# Designing a nanobody against ribosome-binding factor A

The target, ribosome-binding factor A from Fulvivirgaceae: MNESKRQQKFSKLIQKDLSEIFHKDKHGIFGSALVTIAAVKMTPDLSVARVYLSMFLDDKEKMLDKITDHKSEIRRDLGNKIAKQVRIVPDLEFYIDEIEERAARIDKIISELNIPPAEEDED

The starting nanobody, numbered sequentially along its chain: QVQLQESGGGLVQAGGSLRLSCAVSGITFSEAILYWYRQAPGKQRELVAIINSFDKTAYADSAKGRFTISRDNTKNTVYLQMDNLKPEDTAVYYCNAKELADRYWGQGTQVTVSS

Predicted complex (target, then binder):
């Protein structure tokens, strides 16, 4: 599904502001772990921001659970940064993004064009 | 038009050093996340180092303590300083830039470490 121009503009805003929030880490969520925002995809009604995270650590699911447990604090910080630019601060959903590692595997992507999706990490 | 141009590869003796450079144009470099990947013959491409737009870095275990990623936003260039090189570091090294959701690759530079 193609994102509208409005979704793309909002996704870009959310990604930039969330990246700064993650960098400051004022709630101590990440510690020494490097967690980056790989992509933000808005729902068509702009009510939910789907945040795809690239993590450089061993237990990505544990970190995802920790980030999700702090969703309300992260959303509040986002709201403080964007309240004057938007009418409604979107809800946040966090996902692990495996695409960055898979983007480095161009030959695997090519071979998977001929293979059933059960070998893909993505939806 | 986005372009990434790696340079600085070559042949070096084990224990030596190389500095790779990647000049990037066509994006807002200061906002991009920069990566170095490598691919040895017969192996999958692997992430070596990452530096985000806030200069925070991370390294693969094989690179920690020997490799340093850095960026110069005034020259739109990302670097990989590789010290104490080993034959196992022999690979084509690729620069990669991610600007929000968009990802761009360089053509790669060969690094060969002789024993």
């Amino acid at each position: 599904m193609n994102e509208s121009k409005r979704q793309q503009k909002f996704s870009k805003l959310i990604q930039k502001d969330l990246s700064e929030i993650f960098h400051k880490d004022k709630h101590g969520i990440f510690g020494s772990a490097l967690v980056t925002i790989a992509a933000v995809k808005m729902t068509p009604d702009l009510s939910v921001a789907r945040v795809y995270l690239s993590m450089f650590l061993d237990d990505k699911e544990k970190m995802l659970d920790k980030i999700t447990d702090h969703k309300s604090e992260i959303r509040r910080d986002l709201g403080n940064k964007i309240a004057k630019q938007v009418r409604i601060v979107p809800d946040l959903e966090f996902y692990i993004d495996e695409i960055e590692e898979r983007a480095a595997r161009i030959d695997k992507i090519i071979s998977e064009l001929n293979i059933p999706p059960a070998e893909e990490d993505e939806d | 038009q986005v372009q990434l141009q790696e340079s600085g590869g070559g042949l070096v003796q084990a224990g030596g050093s190389l500095r790779l450079s990647c000049a990037v144009s066509g994006i807002t470099f200061s906002e991009a996340i920069l990566y170095w990947y490598r691919q040895a013959p017969g192996k999958q491409r692997e992430l070596v180092a990452i530096i985000n737009s806030f200069d925070k870095t991370a390294y693969a275990d094989s690179a920690k303590g020997r490799f340093t990623i850095s960026r110069d936003n005034t020259k739109n260039t990302v670097y990989l300083q590789m010290d104490n090189l080993k034959p196992e570091d022999t690979a084509v090294y690729y620069c990669n830039a991610k600007e929000l959701a968009d990802r761009y690759w360089g053509q790669g530079t060969q690094v060969t470490v002789s024993s």

Every structure and change in binding described here came from prediction, and none was measured.

## CDR2 and CDR3 across the target's face

The first design, F54Y/K98M/A101Q, was predicted to bind far better than the start. In CDR2, Y54 kept the place that phenylalanine had held against the target's helical S19, E20 and H23. In CDR3, M98 stayed against target A38 but gave up lysine's hydrogen bond to its backbone. Where A101 had only grazed the target, Q101 lay against A39 and hydrogen bonded to the backbone of V40, plausibly because a longer polar side chain could reach that strand. The binder also shifted, its A60 meeting target F56 and its L100 engaging target Q15 and K16. No single replacement could take the credit, and all three went into the template, the best design so far and the base for further changes.

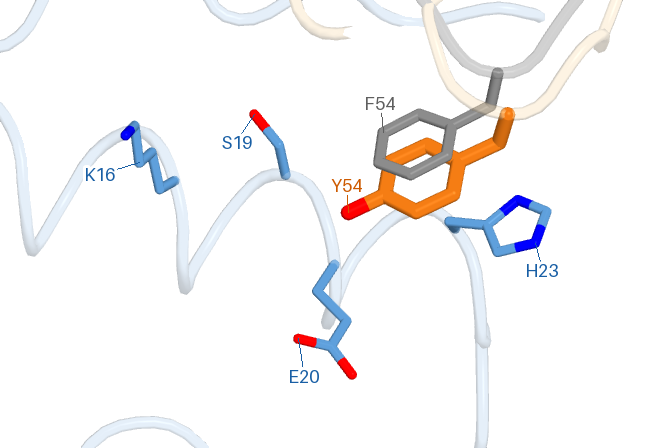
F54Y, with the old side chain in gray, the new one in orange, and target K16, S19, E20 and H23 in blue. Dashes in these pictures mark polar contacts in a single prediction; only those that persist from model to model count as bonds in the text.

N52Y/S53L/M98R brought a predicted loss. In CDR2, N52 had just brushed target L34 and S53 had no lasting partner. Now Y52 reached target T36, S54 and F56, hydrogen bonding to the serine, while L53 met target Q15 and S19. R98 stayed on target A38 and added a salt bridge to D97. However, the binder moved: its Y35 found target E100, but I50 and A58 left target L34, and A60 left target F56. Those lost nonpolar contacts may have outweighed the new ones, and the template was kept.

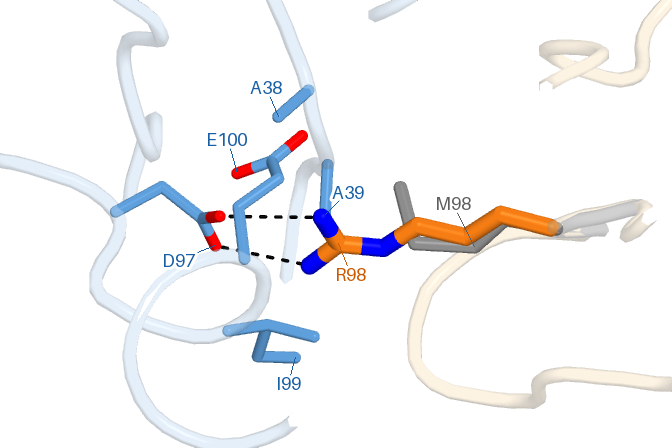
M98R near target A38, D97, I99 and E100, with the old binder laid onto the new pose.

## CDR1 and CDR2 at the helix and the L34 loop

With N52L/Y54E/K56N, the nanobody was expected to be a much weaker binder. No reliable complex emerged, so the old contacts were the only guide. Y54E traded a broad ring for a negative charge beside target E20, a likely source of repulsion. K56 in CDR2 had rested on target L34 and hydrogen bonded to the backbone of G31 and A33, a span that asparagine may have been too short to cover.

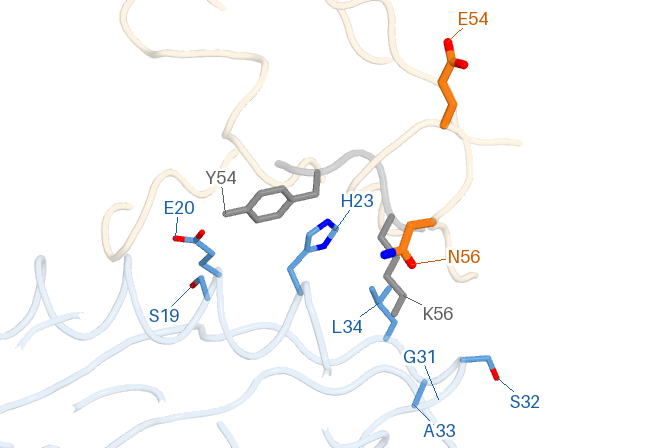
K56N and Y54E beside target S19, E20, H23, G31, A33 and L34.

E31I/N52Y was expected to hurt badly, and the binder's position became uncertain. E31 in CDR1 had formed a salt bridge with target K16, which isoleucine could not reproduce. Tyrosine also added considerable bulk near target L34, and the two effects could not be separated.

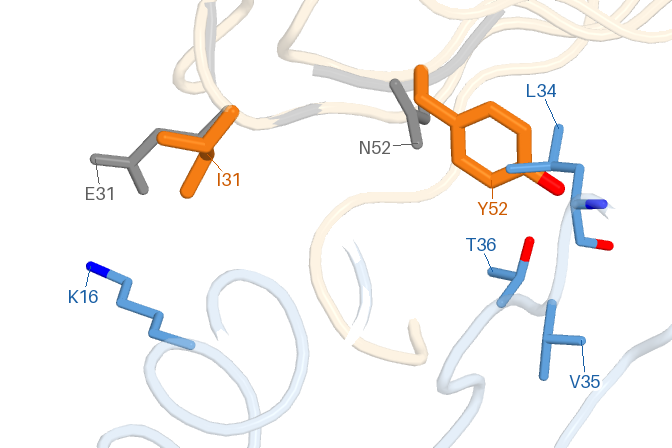
N52Y and E31I near target K16, L34, V35 and T36, with the variant laid onto the earlier design's pose.

Next came K56Q/M98F/Q101I, a large predicted loss with no dependable binding geometry. Glutamine shortened and neutralized the side chain that had reached the backbone of target G31 and A33. In CDR3, a rigid ring took over from flexible methionine at target A38, and isoleucine had no side-chain group to keep the hydrogen bond to target V40. Any of these might have mattered.

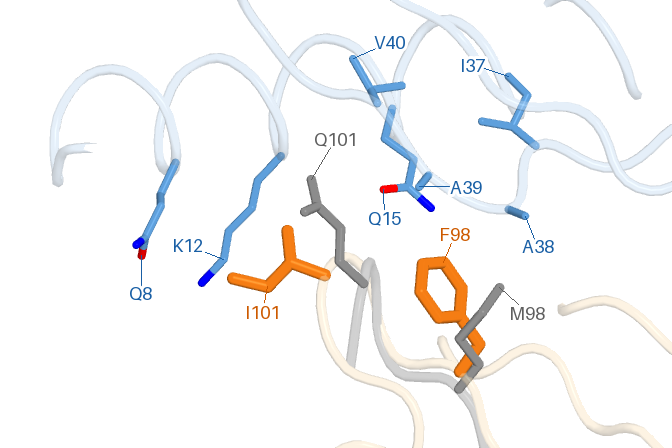
Q101I and M98F near target Q15, I37, A38, A39 and V40.

E31L/Y54T was far inferior by the score, and could not be placed on the target with confidence. Both replacements disturbed contacts with the same target helix. Leucine removed the charge paired with K16, and threonine, although it kept a hydroxyl, was probably too small to cover S19, E20 and H23 as the ring had.

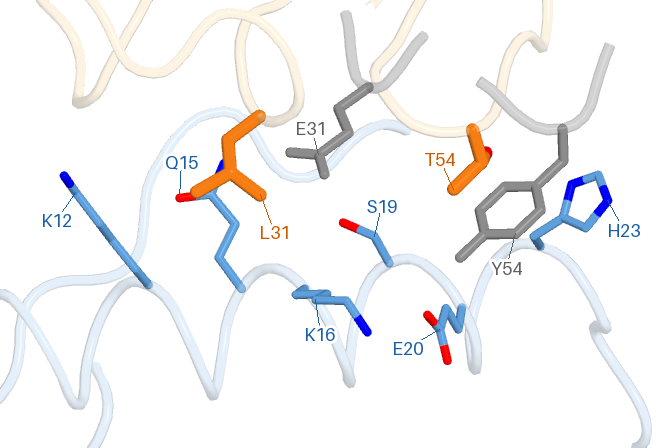
Y54T and E31L along target K16, S19, E20 and H23.

## CDR2 and the target's strands

S53L/M98R was predicted to bind much worse. A complex was still modelled, but L53 found no consistent partner, just like the serine before it. R98 kept methionine's contact with target A38 and added a hydrogen bond to its backbone, with no salt bridge to target D97 this time. Binder A60 slipped off target F56. These modest differences did not explain so large a drop.

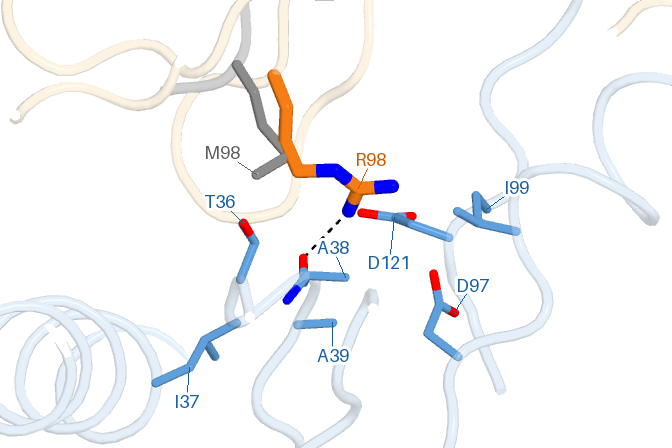
M98R among target T36, I37, A38, A39, D97 and I99.

For N52D/Y54N, the prediction was a steep loss and an unresolved pose. Aspartate put a charge near the target's nonpolar L34, and asparagine offered target S19, E20 and H23 much less surface than tyrosine. Again, losing the ring at binder position 54 was a plausible contributor.

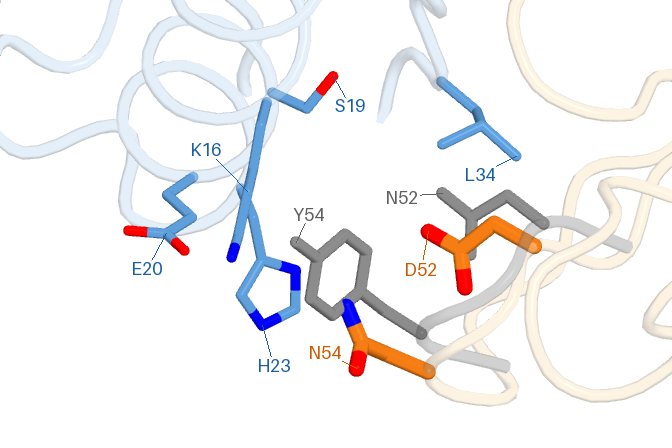
Y54N and N52D near target S19, E20, H23 and L34.

The combination Y35R/I50H/Y54L was expected to make a far weaker binder, and gave no trustworthy arrangement of the two chains. Y35 in CDR1 had only skimmed target T36, but I50 in CDR2 had sat against target L34 and F56, a greasy patch likely to suit isoleucine better than polar histidine. Leucine at binder position 54 kept nonpolar character without the flat ring.

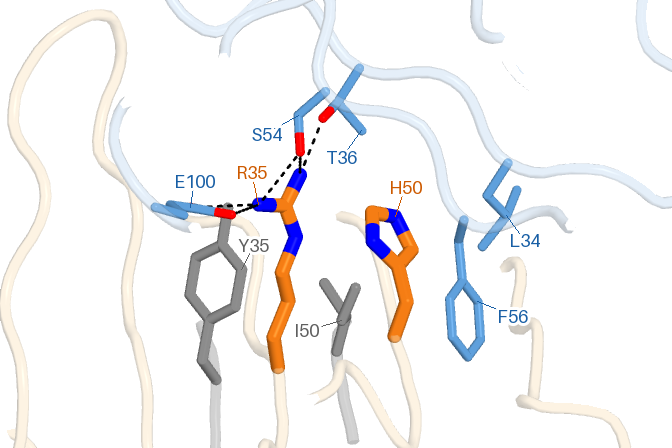
I50H and Y35R near target L34, T36, S54, F56 and E100.

N52Y/M98R was predicted to hurt greatly, leaving the docking in doubt. It enlarged the residue beside target L34 and charged the one on target A38. The same replacements had fared less poorly with S53L alongside, which suggested that leucine's contact with the target helix had helped support that earlier pose.

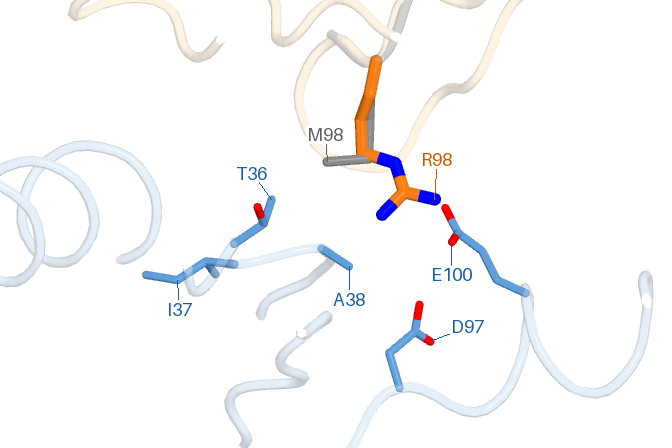
M98R near target T36, I37, A38, D97 and E100, with the variant laid onto the earlier design's pose.

## CDR2 and the patch at L34 and F56

K56I/T57V/Y59V produced a large predicted loss, with no credible complex to inspect. T57 and Y59 in CDR2 had made only glancing contact with target L34 and F56, respectively. The clearest cost was at K56, since isoleucine could not donate lysine's hydrogen bonds to the target loop. Three branched, nonpolar side chains might also have altered the shape of CDR2.

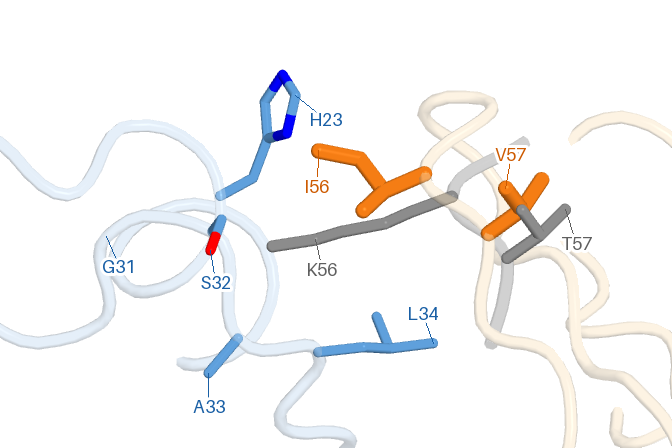
K56I and T57V beside target H23, G31, S32, A33 and L34.

I50D/N52V/K56L ranked far below the template by the score, and its pose was unreliable. Aspartate placed a charge where I50 had covered target L34 and F56, and burying an unpaired charge is usually costly. Valine changed only a marginal contact with target L34, while leucine removed the amine that had bonded to the backbone of target G31 and A33.

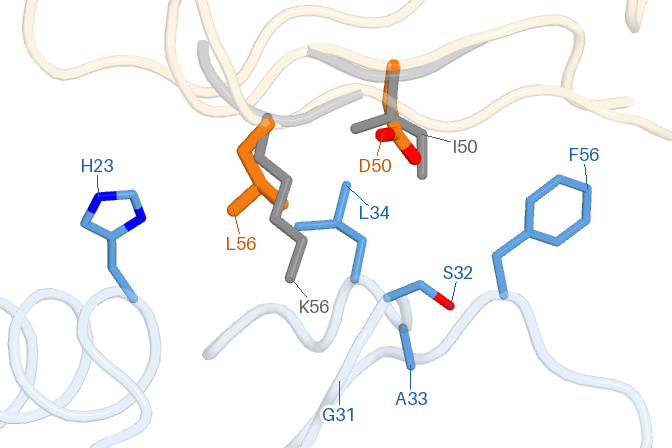
K56L and I50D near target G31, A33, L34 and F56, with the variant laid onto the earlier design's pose.

## The three loops along the K12 to H23 helix and nearby strands

I33S/A58I/L100I was expected to weaken binding sharply, and no convincing pose was found. L100 in CDR3 had nestled against target K12, Q15 and K16, with a backbone hydrogen bond to Q15. Isoleucine branches closer to the backbone and may have fitted poorly there. A58I could have crowded target L34 from CDR2, while I33S shrank a CDR1 residue that had lightly touched target T36.

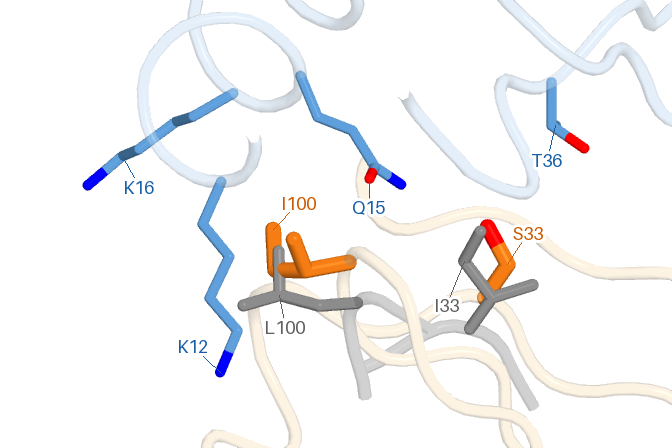
L100I and I33S near target K12, Q15, K16 and T36.

A much weaker binder was predicted for E31I/Y54F/Q101V, whose placement was also uncertain. The ring at position 54 survived, but each replacement stripped away a polar group: the acid paired with target K16, the hydroxyl of the ring on the target helix, and the amide bonded to target V40. Their shares of the loss were unknown.

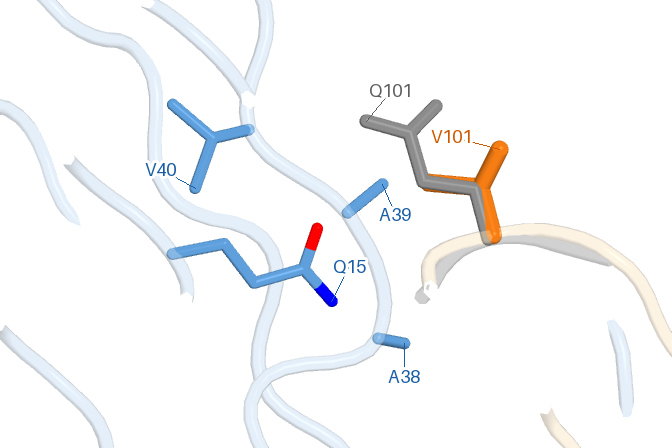
Q101V near target Q15, A38, A39 and V40, with the variant laid onto the earlier design's pose.

N52Y/S53L was predicted to bind far worse, without a well-defined complex. It enlarged two CDR2 residues that had contributed little contact. Every pair drawn from N52Y/S53L/M98R had now done worse than the trio, suggesting that these side chains depended on one another and on how the whole binder sat.

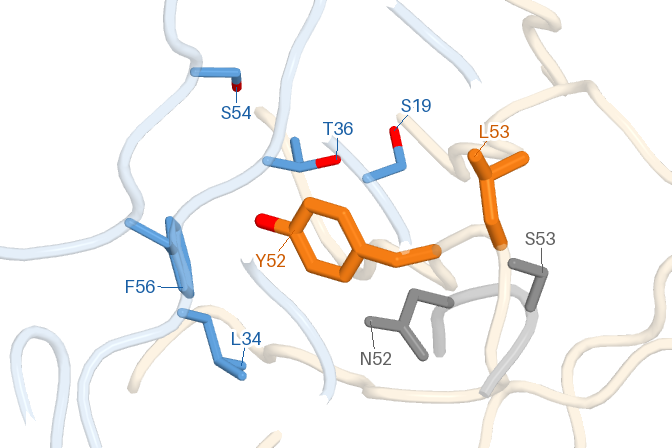
N52Y and S53L near target S19, L34, T36, S54 and F56.

E31D/I33A/I50L was expected to hurt substantially, and left the binding mode unclear. Aspartate kept the charge facing target K16 but shortened its reach, alanine withdrew from target T36, and leucine reshaped the contact with target L34 and F56. The old contacts offered no clear reason why such mild changes cost so much.

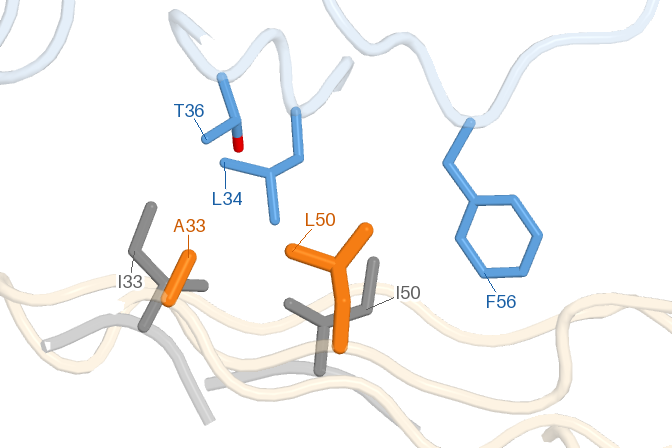
I50L and I33A near target L34, T36 and F56.

## CDR3 and the helix around E100

M98R/R103M was predicted to bind better. R103 in CDR3 had formed a salt bridge with target E100. Now R98 took over that pairing, leaving target A38 to hydrogen bond with T36 and the backbone of I37 and to lean on I99. M103 lay along target I99, E100 and A103, a mostly nonpolar stretch suited to methionine. As the binder shifted, its Y35 hydrogen bonded to target E100 and its framework Y37 to that residue's backbone, although A60 lost target F56 and L100 lost its backbone bond to target Q15.

Earlier designs carrying R98 had all kept R103, so removing a competing positive charge may have let the new arginine settle in. Neither replacement was tried alone, and both entered the template.

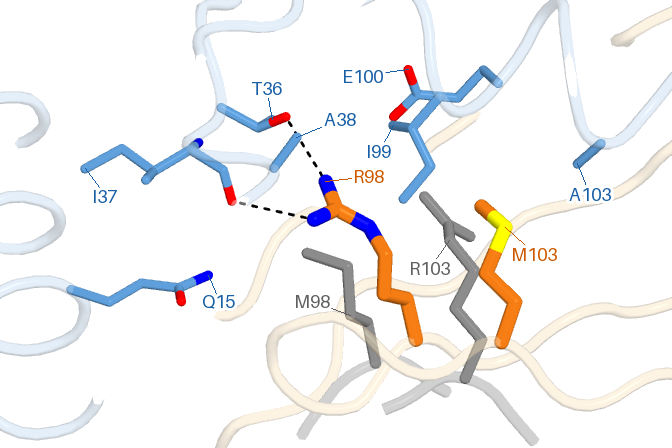
M98R and R103M among target T36, I37, A38, I99, E100 and A103.

On this new template, Y54F/Q101V gave a large predicted loss. F54 still covered target S19, E20 and H23, while V101 touched target K41 in place of glutamine's contact with A39. The binder moved, gaining contacts from I33 to target A38, N52 to target T36 and K56 to target H23. But N52 left target L34, and Y37 lost both target A104 and its bond to the E100 backbone. A looser hold on that helix may have been the cost, though which replacement caused it was unclear.

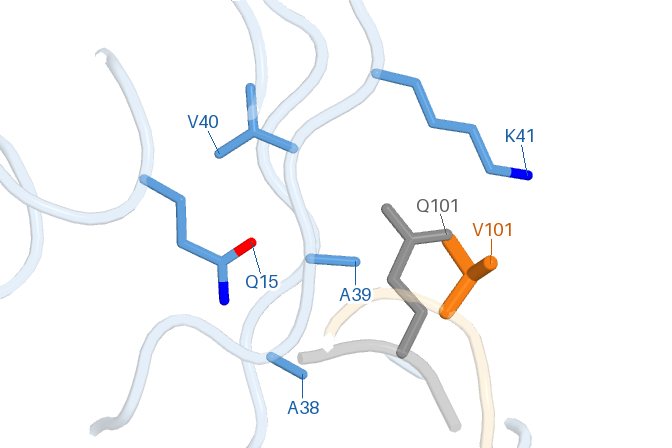
Q101V near target Q15, A38, A39, V40 and K41.

N52Y/S53L/Q101L was expected to be a stronger binder than the template. Where N52 had rested on target L34, binder Y52 spread across target T36, S54, F56 and E100, hydrogen bonding to S54 and E100. L53 reached target Q15 and S19, which serine had not held. L101 kept glutamine's contact with target A39 and extended to the target's K41, Y52 and I99, a largely nonpolar surface that leucine could plausibly fill better than the shorter valine.

With another shift, binder Y54 gained a hydrogen bond to the backbone of target K16, I33 moved from target T36 to A38, and Y37 met target A103. Binder E31 lost its salt bridge to target K16, and framework L47 left target F56. Since N52Y/S53L had been a predicted loss on the previous template, the remodelled CDR3 probably made the pair workable. All three replacements were kept.

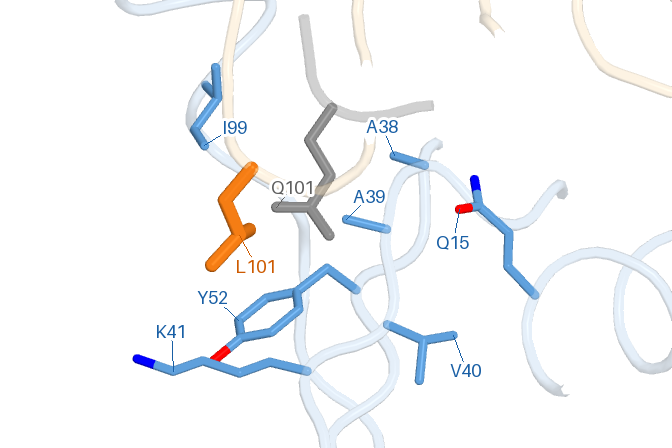
Q101L among target A38, A39, V40, K41, Y52 and I99.

## The whole interface

That design was the best overall. It carried N52Y/S53L/F54Y/K98R/A101L/R103M relative to the start and was predicted to bind far better, with a confidently modelled interface.

Its sequence: QVQLQESGGGLVQAGGSLRLSCAVSGITFSEAILYWYRQAPGKQRELVAIIYLYDKTAYADSAKGRFTISRDNTKNTVYLQMDNLKPEDTAVYYCNARELLDMYWGQGTQVTVSS

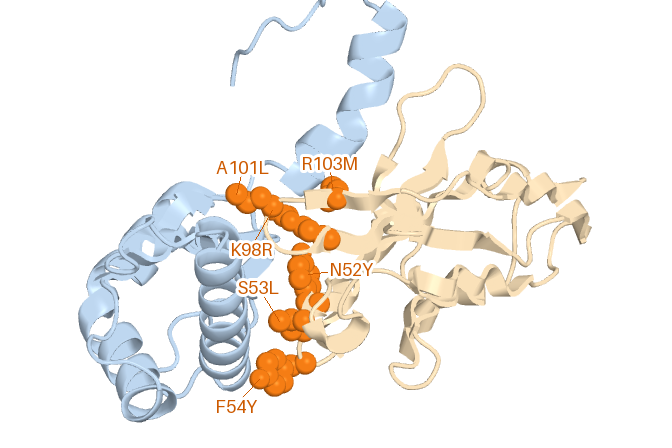
The whole final complex, with the target in pale blue, the binder in pale orange, and side chains that differ from the start as orange spheres.

The predictions favored a binder that spanned both target helices and the strands between them. On the helix from Q8 to H23, they favored an aromatic ring at binder position 54, with tyrosine in the best design, flanked by leucines at 53 and 100 and by binder E99 paired with target K12. On the strands and their loops, they favored tyrosine at binder position 52 to reach target S54 and E100, nonpolar I50 and small A58 against target F56, and the long K56 side chain on target L34.

In CDR3, the favored set was arginine at 98, finally paired with target D97, leucine at 101 against target A39, K41, Y52 and I99, and methionine at 103 along the other helix. Binder Y35 and Y37 held that helix with hydrogen bonds at target E100, and framework Q39 and R45 engaged target D107.

The predictions disfavored designs with a non-aromatic residue at binder position 54, a polar or charged one at 50, a replacement for K56, or a branched valine or isoleucine at 101, though each of these came with other changes. Designs that replaced E31 also fared poorly, even though the best one did without its salt bridge. The larger side chains at 52, 53 and 98 were favored only alongside suitable partners in CDR3, so they are best treated as a set with the residues at 101 and 103.